The target is a bacterial response regulatory domain-containing protein.

Target sequence: MRVLIVEDSDSIVRMIQALMSARGFEVRSAPSGARGLEEAFAWKPHVILLDINLPGSYDGIQVCEKIRADKDIKDTPVIIISAMNDDEVKRRAHEAGATAYYEKPFSPLALLKEIESLQRRSGQW

Starting minibinder sequence: MKKRKYTKKDIEEKRREIERFIEEQEREYKKLKKKKDSKALEKYYSRYAKLLERFNELLRYMEENER

All structures and binding effects here come from predictions of the complex and its interface, not from measurements.

The first variant carries Asn56Phe, in the binder's second helix, and its predicted binding is weaker. Asn56 hydrogen bonds to the backbone of the target's Ala18 and rests against its Ala22. Phenylalanine keeps the Ala22 contact, but its ring cannot supply the hydrogen bond, which probably explains the loss. The starting design remains the incumbent.

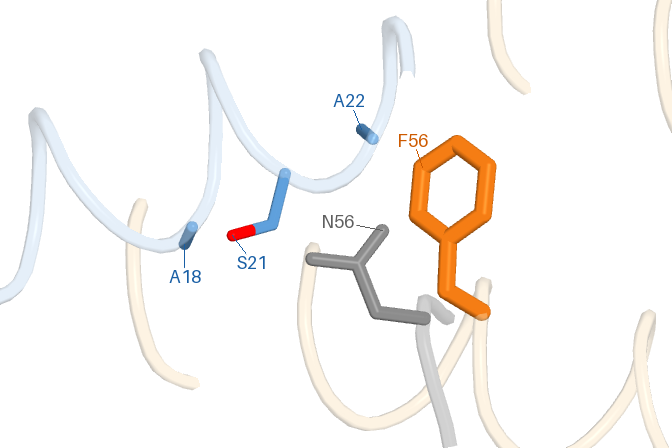
Asn56Phe beside target Ala18, Ser21 and Ala22, with the old side chain in gray, the new one in orange and target residues in blue. Only one of the repeated predictions is pictured each time, with dashes for its possible hydrogen bonds; the text goes by what most predictions agree on, which may be fewer bonds.

Tyr29Asn with Tyr48Glu comes out far behind in the prediction. Tyr29, on the first helix, lies against target Phe106, Ser107 and Pro108 and hydrogen bonds to the backbone of Pro105 and Ser107. Tyr48, on the second, touches target Met15 and Pro108. The variant cannot be placed reliably on the target. Smaller polar side chains plausibly suit this largely nonpolar patch poorly, though the two effects cannot be separated.

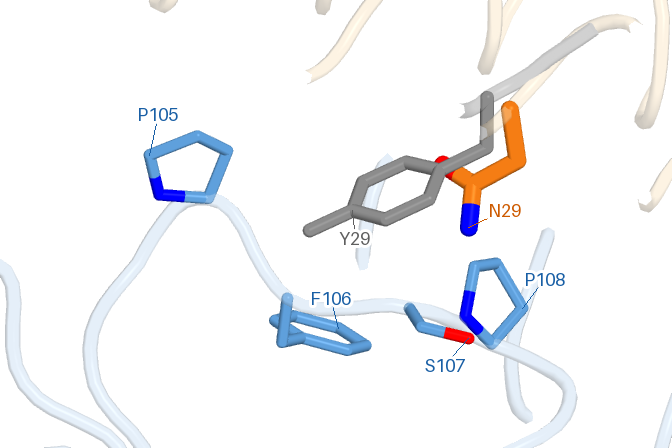
Tyr29Asn, overlaid on the earlier design's pose, with target Pro105, Phe106, Ser107 and Pro108.

Lys34Ala leaves predicted binding essentially unchanged. Neither side chain at this first-helix position makes a lasting target contact. Elsewhere, binder Tyr45 picks up target Pro105 while binder Tyr48 lets go of target Met15, and the mutation is not kept.

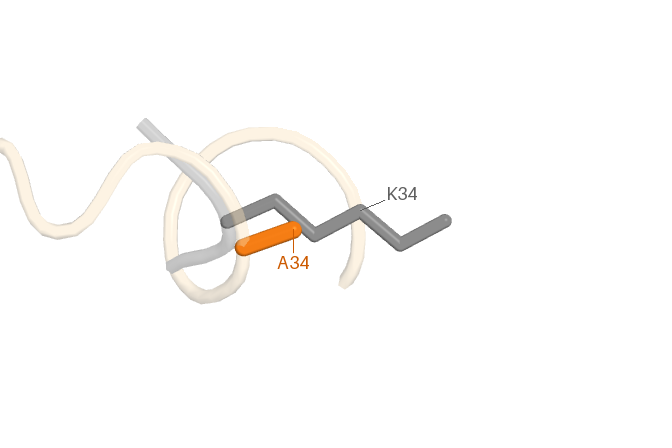
Lys34Ala, with no target residue near enough to draw.

Ala49Arg, in the second helix, underperforms in silico. Alanine sits against target Arg14 and Met15. Arginine keeps both contacts but brings its positive charge close to that of Arg14. The repulsion likely outweighs the new contacts made by binder Ile22 and Asn56.

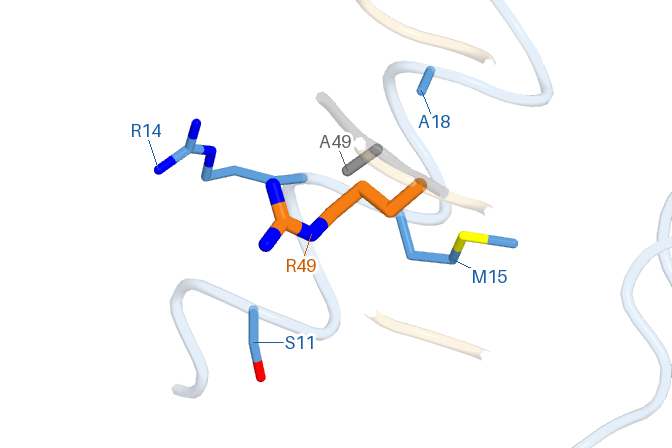
Ala49Arg among target Ser11, Arg14, Met15 and Ala18.

With Glu19Ser and Ser46Thr together, predicted binding is stronger. Binder position 19, on the first helix, only grazes target Arg23 before and after, and position 46, on the second, has no consistent contact either way. The gains appear elsewhere: binder Ile22 reaches target Leu112, and binder Asn56 adds contact with target Ser21 and a hydrogen bond to the Ala22 backbone. Those same gains accompany Ala49Arg, so they do not fully explain the result, and neither mutation can be credited alone. Both are carried forward in the new incumbent.

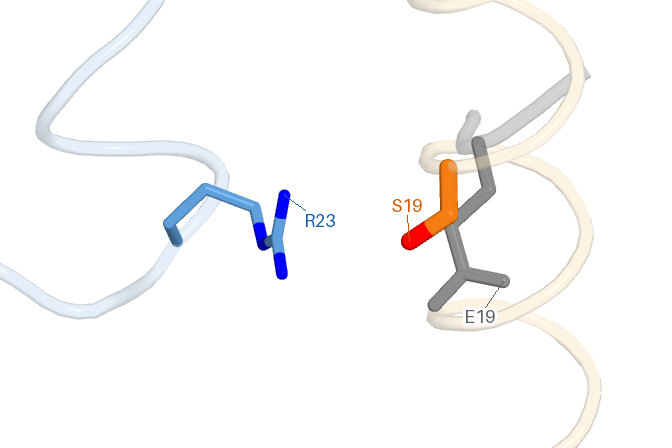
Glu19Ser near target Arg23.

Glu23Trp plus Glu26Val is predicted to destabilize the complex severely. Both first-helix glutamates lean on target Leu109, and Glu26 also hydrogen bonds to target Ser107. No dependable binding geometry emerges for the variant. Hydrophobic residues might seem natural partners for a leucine, but valine cannot make the hydrogen bond and tryptophan may be too bulky. Either could be responsible.

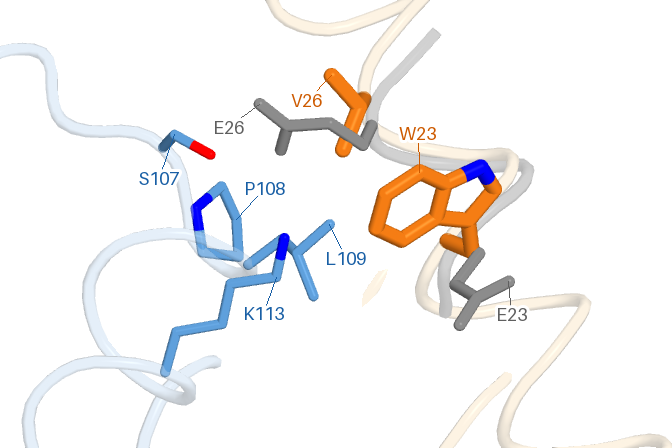
Glu26Val and Glu23Trp with target Ser107, Pro108, Leu109 and Lys113.

The variant combining Lys30Glu and Glu42Asp comes out about level in the prediction. Position 30 stays off the target with either charge, and the shorter Asp42 preserves the hydrogen bond from the second helix to target Ser11. Binder Tyr29 gains packing against target Pro105, while binder Lys50 comes near the like-charged target Arg14. The incumbent stands.

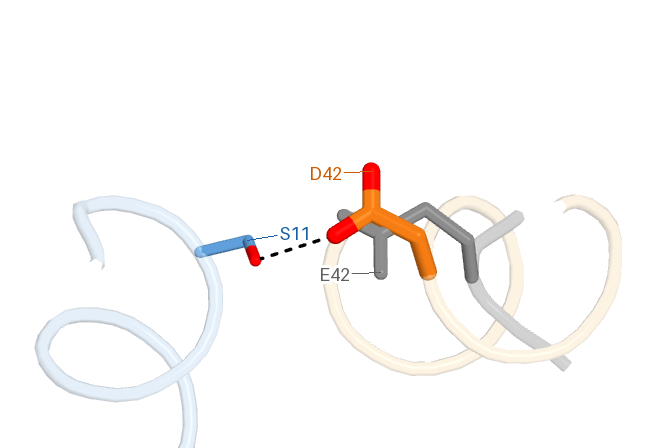
Glu42Asp next to target Ser11.

Pairing Tyr29Asn with Asn56Leu greatly reduces predicted binding. Asn29 touches only target Pro108, giving up the tyrosine's backbone hydrogen bonds and its packing along the target's Pro105 to Ser107 loop. Leu56 fits against target Ala18, Ser21 and Ala22 but forfeits the asparagine's backbone hydrogen bonds. Both sites lose polar anchoring, so both may contribute.

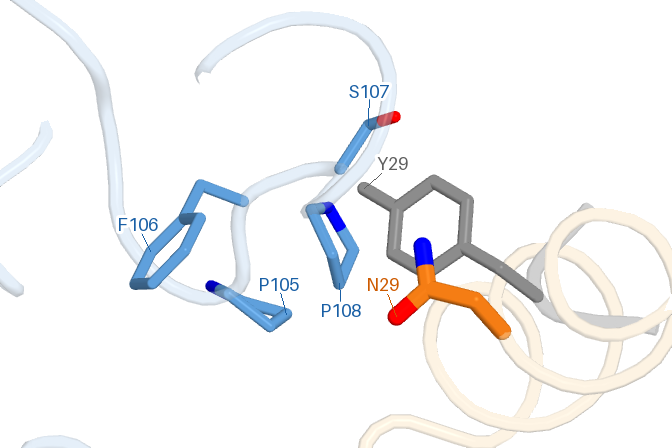
Tyr29Asn facing target Pro105, Phe106, Ser107 and Pro108.

Ser19Asp with Tyr45Asp underperforms by a wide margin in silico. Binder Ser19 merely brushes target Arg23, whereas Tyr45, on the second helix, nestles against target Met15, Pro105 and Pro108 and hydrogen bonds to the Phe106 backbone. The variant has no trustworthy docked arrangement to inspect. Replacing that ring with a short, charged group in nonpolar surroundings is the likelier cause, although it is not isolated here.

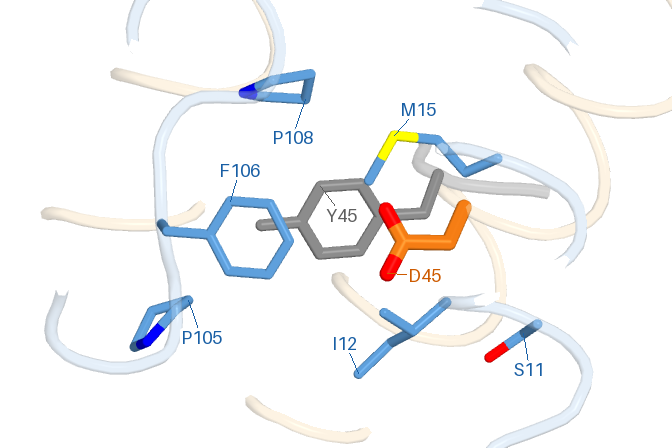
Tyr45Asp with target Ser11, Ile12, Met15, Pro105, Phe106 and Pro108.

For Tyr29Thr combined with Tyr44Leu, predicted binding is much weaker. Threonine only skims target Phe106, Ser107 and Pro108, and the backbone hydrogen bonds disappear. It has a hydroxyl, but apparently lacks the reach that tyrosine's ring provides. Position 44, on the second helix, has no stable contact with either residue, so suspicion falls mainly on position 29. A new contact between binder Lys33 and target Phe106 does not make up the difference.

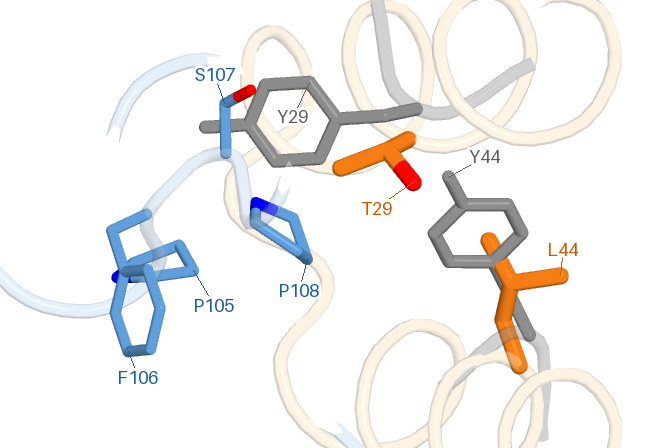
Tyr29Thr and Tyr44Leu with target Pro105, Phe106, Ser107 and Pro108.

Tyr45Val on its own falls far behind the incumbent in the prediction. Valine retains target Met15 but loses Pro105, Pro108 and the hydrogen bond to the Phe106 backbone. Binder Tyr29 and Lys33 form new hydrogen bonds to that loop without rescuing the variant. This isolates the importance of Tyr45 and suggests that hydrophobicity is not enough: the side chain seems to need to bridge the target's helix and loop.

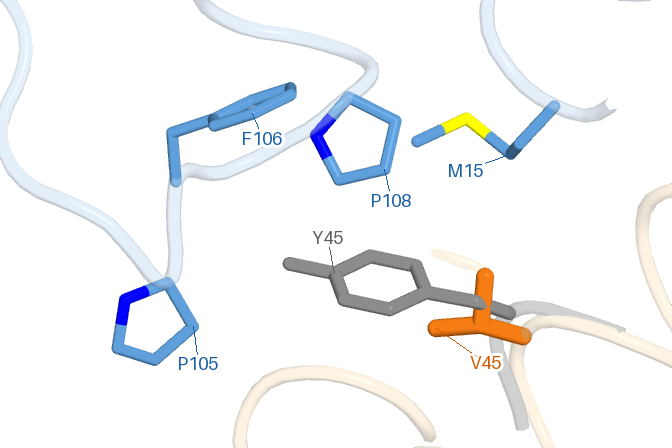
Tyr45Val beside target Met15, Pro105, Phe106 and Pro108.

Tyr44Phe makes no appreciable difference to predicted binding and is not adopted. Neither ring engages the target consistently in this background, so removing the hydroxyl appears to cost little.

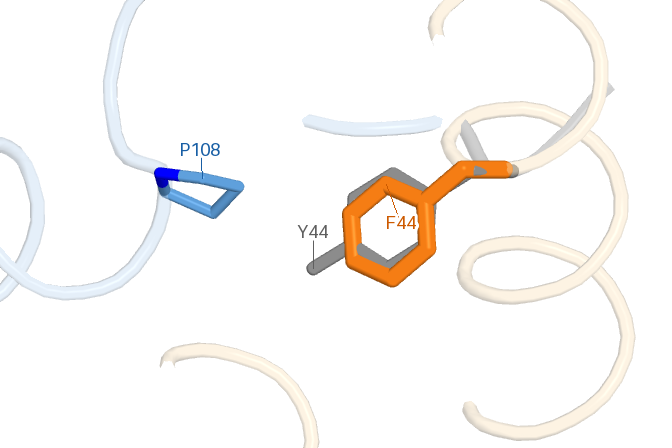
Tyr44Phe near target Pro108.

Glu42Asp, now by itself, roughly ties with the incumbent in silico. This time the aspartate loses the hydrogen bond to target Ser11. Since the outcome is similar whether the bond survives, as it does alongside Lys30Glu, or breaks, it probably contributes little. Glu42 stays.

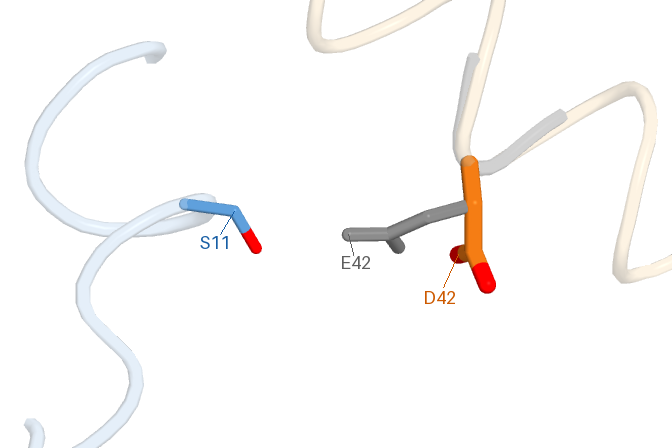
Glu42Asp and target Ser11.

Predicted binding is also about unchanged by Glu24Arg with Glu64Lys. These charge reversals, one on each helix, fall at positions with no persistent target contact. As seen earlier, binder Tyr29 settles against target Pro105 and binder Lys50 approaches target Arg14. Neither mutation is retained.

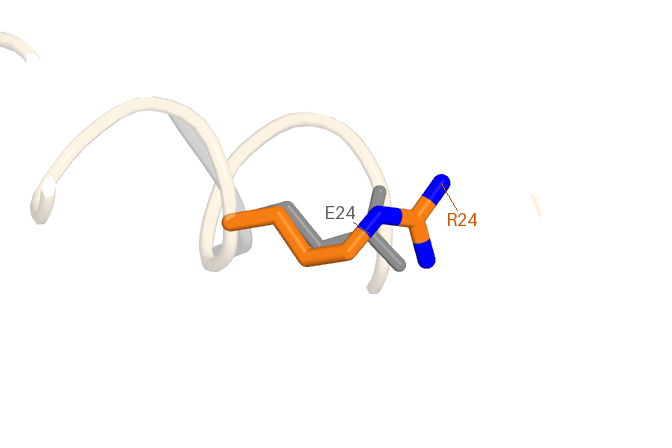
Glu24Arg, with no target residue within drawing range.

Tyr29Gln together with Leu59Val is predicted to destabilize the complex substantially. Glutamine is longer than asparagine, yet it too holds only target Pro108 and misses the loop backbone. Val59, on the second helix, gives up the leucine's faint contact with target Ala22, while binder Ser19 gains a hydrogen bond to target Arg23. Tyr29 again changes alongside another residue, but large losses with different partners point strongly to the tyrosine.

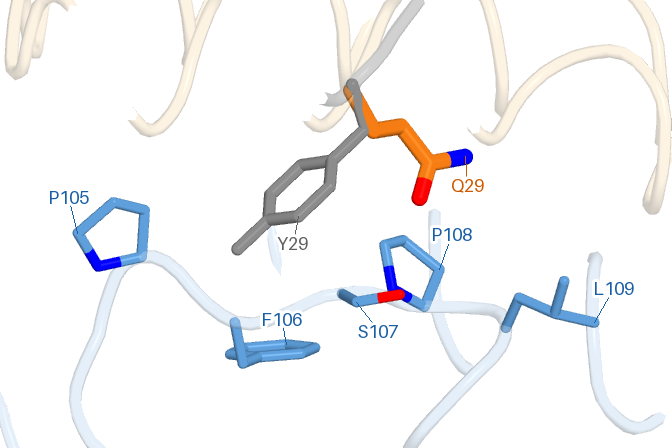
Tyr29Gln with target Pro105, Phe106, Ser107, Pro108 and Leu109.

Leu41Ile, early in the second helix, outperforms the incumbent in silico. Both isomers contact target Pro105, and the differences lie with nearby binder tyrosines: Tyr29 gains packing against target Pro105, Tyr44 against Pro108 and Tyr45 against Ile12. Isoleucine branches closer to the backbone, which may let these rings seat more snugly. The gain comes even though binder Ile22 loses target Leu112 and binder Asn56 loses its hydrogen bond to target Ala22. This variant becomes the incumbent.

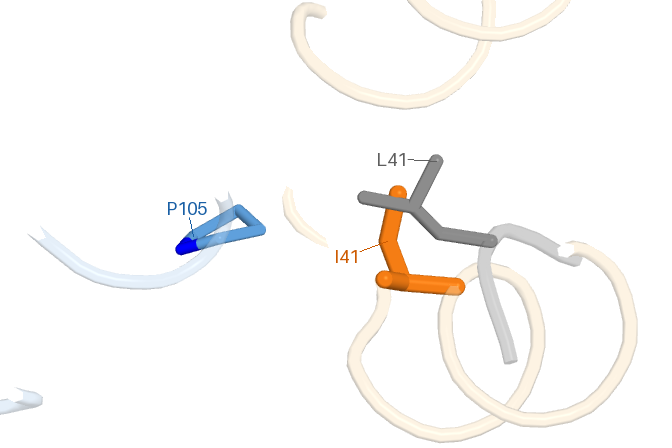
Leu41Ile against target Pro105.

Adding Tyr48Phe and Tyr61Glu leaves predicted binding about where it is. Phe48 keeps the tyrosine's contact with target Pro108 and adds target Met15 and Leu19, while position 61, late in the second helix, remains uninvolved. Binder Glu23 and Leu52 also gain contacts, with target Leu109 and Ala22 respectively. The hydroxyl at position 48 looks dispensable, but the extra packing brings no clear benefit, and the pair is not kept.

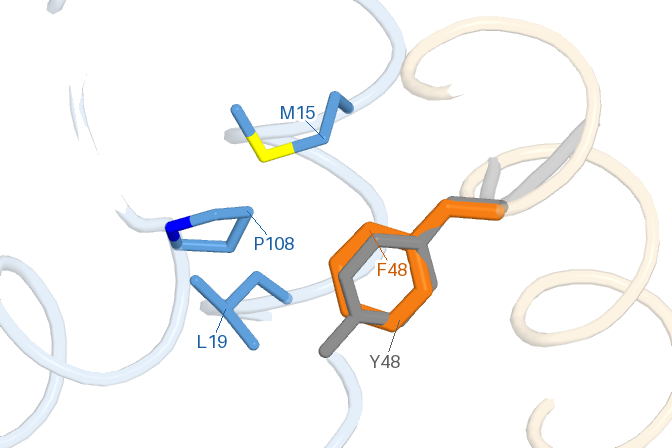
Tyr48Phe with target Met15, Leu19 and Pro108.

Lys34Ala with Lys50Arg performs on a par with the incumbent in the prediction and is not carried forward. Position 34 again makes no regular contact. Lys50, on the second helix, lies against target Arg14 despite their matching charges. Arginine loses that packing and leaves a positive charge nearby, so any repulsion presumably persists.

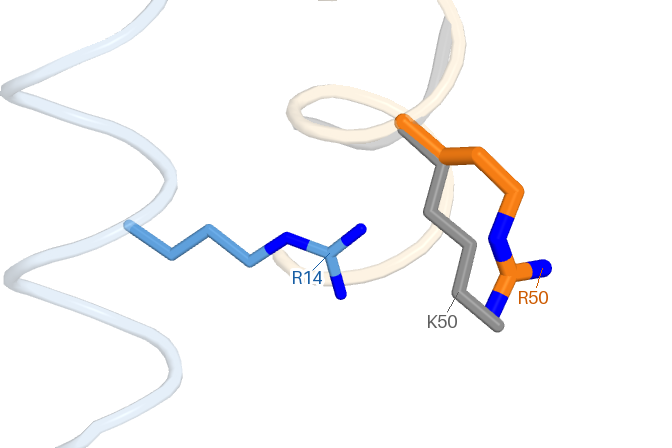
Lys50Arg beside target Arg14.

The best design overall carries Glu19Ser, Leu41Ile and Ser46Thr. Its predicted binding is much stronger than that of the starting design, and its interface is modelled with confidence.

Final sequence: MKKRKYTKKDIEEKRREISRFIEEQEREYKKLKKKKDSKAIEKYYTRYAKLLERFNELLRYMEENER

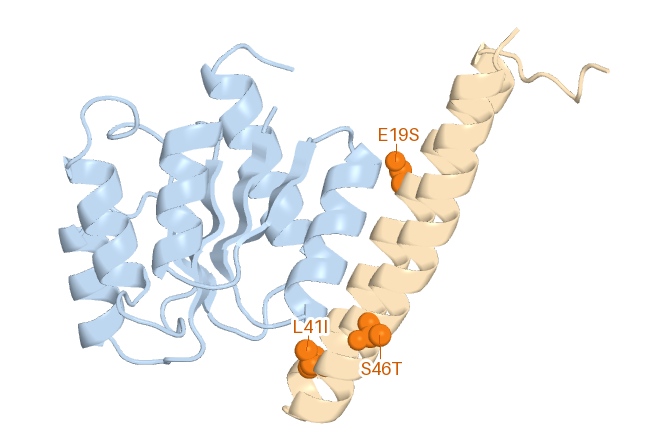
The final complex, with the target in pale blue, the binder in pale orange and the side chains changed by Glu19Ser, Leu41Ile and Ser46Thr as orange spheres.

Above all, the predictions favor a binder that grips the target's Pro105 to Pro108 stretch with tyrosines at positions 29 and 45, combining broad ring packing with hydrogen bonds to the loop backbone. The evidence is direct for Tyr45 and rests on paired mutations for Tyr29. Beside them, isoleucine is preferred to leucine at 41, and either tyrosine or phenylalanine appears to serve at 48. Ser19 and Thr46 help as a pair, for reasons the contacts leave unclear.

Along the target helix running from Ser11 to Arg23, the predictions favor alanine over arginine at binder position 49 and a hydrogen-bonding asparagine at 56. Binder Ile22 and Leu52 cover target Leu19, and binder Glu53 forms a salt bridge with target Arg14, though none of these is tested by mutation. The changes to avoid are smaller or nonaromatic residues at 29 and 45, hydrophobic replacements for Asn56 or for the Glu23 and Glu26 pair, and a positive charge at 49 facing target Arg14. The substitutions tried at binder positions 24, 30, 34, 42, 61 and 64 appear to be tolerated but offer no predicted gain.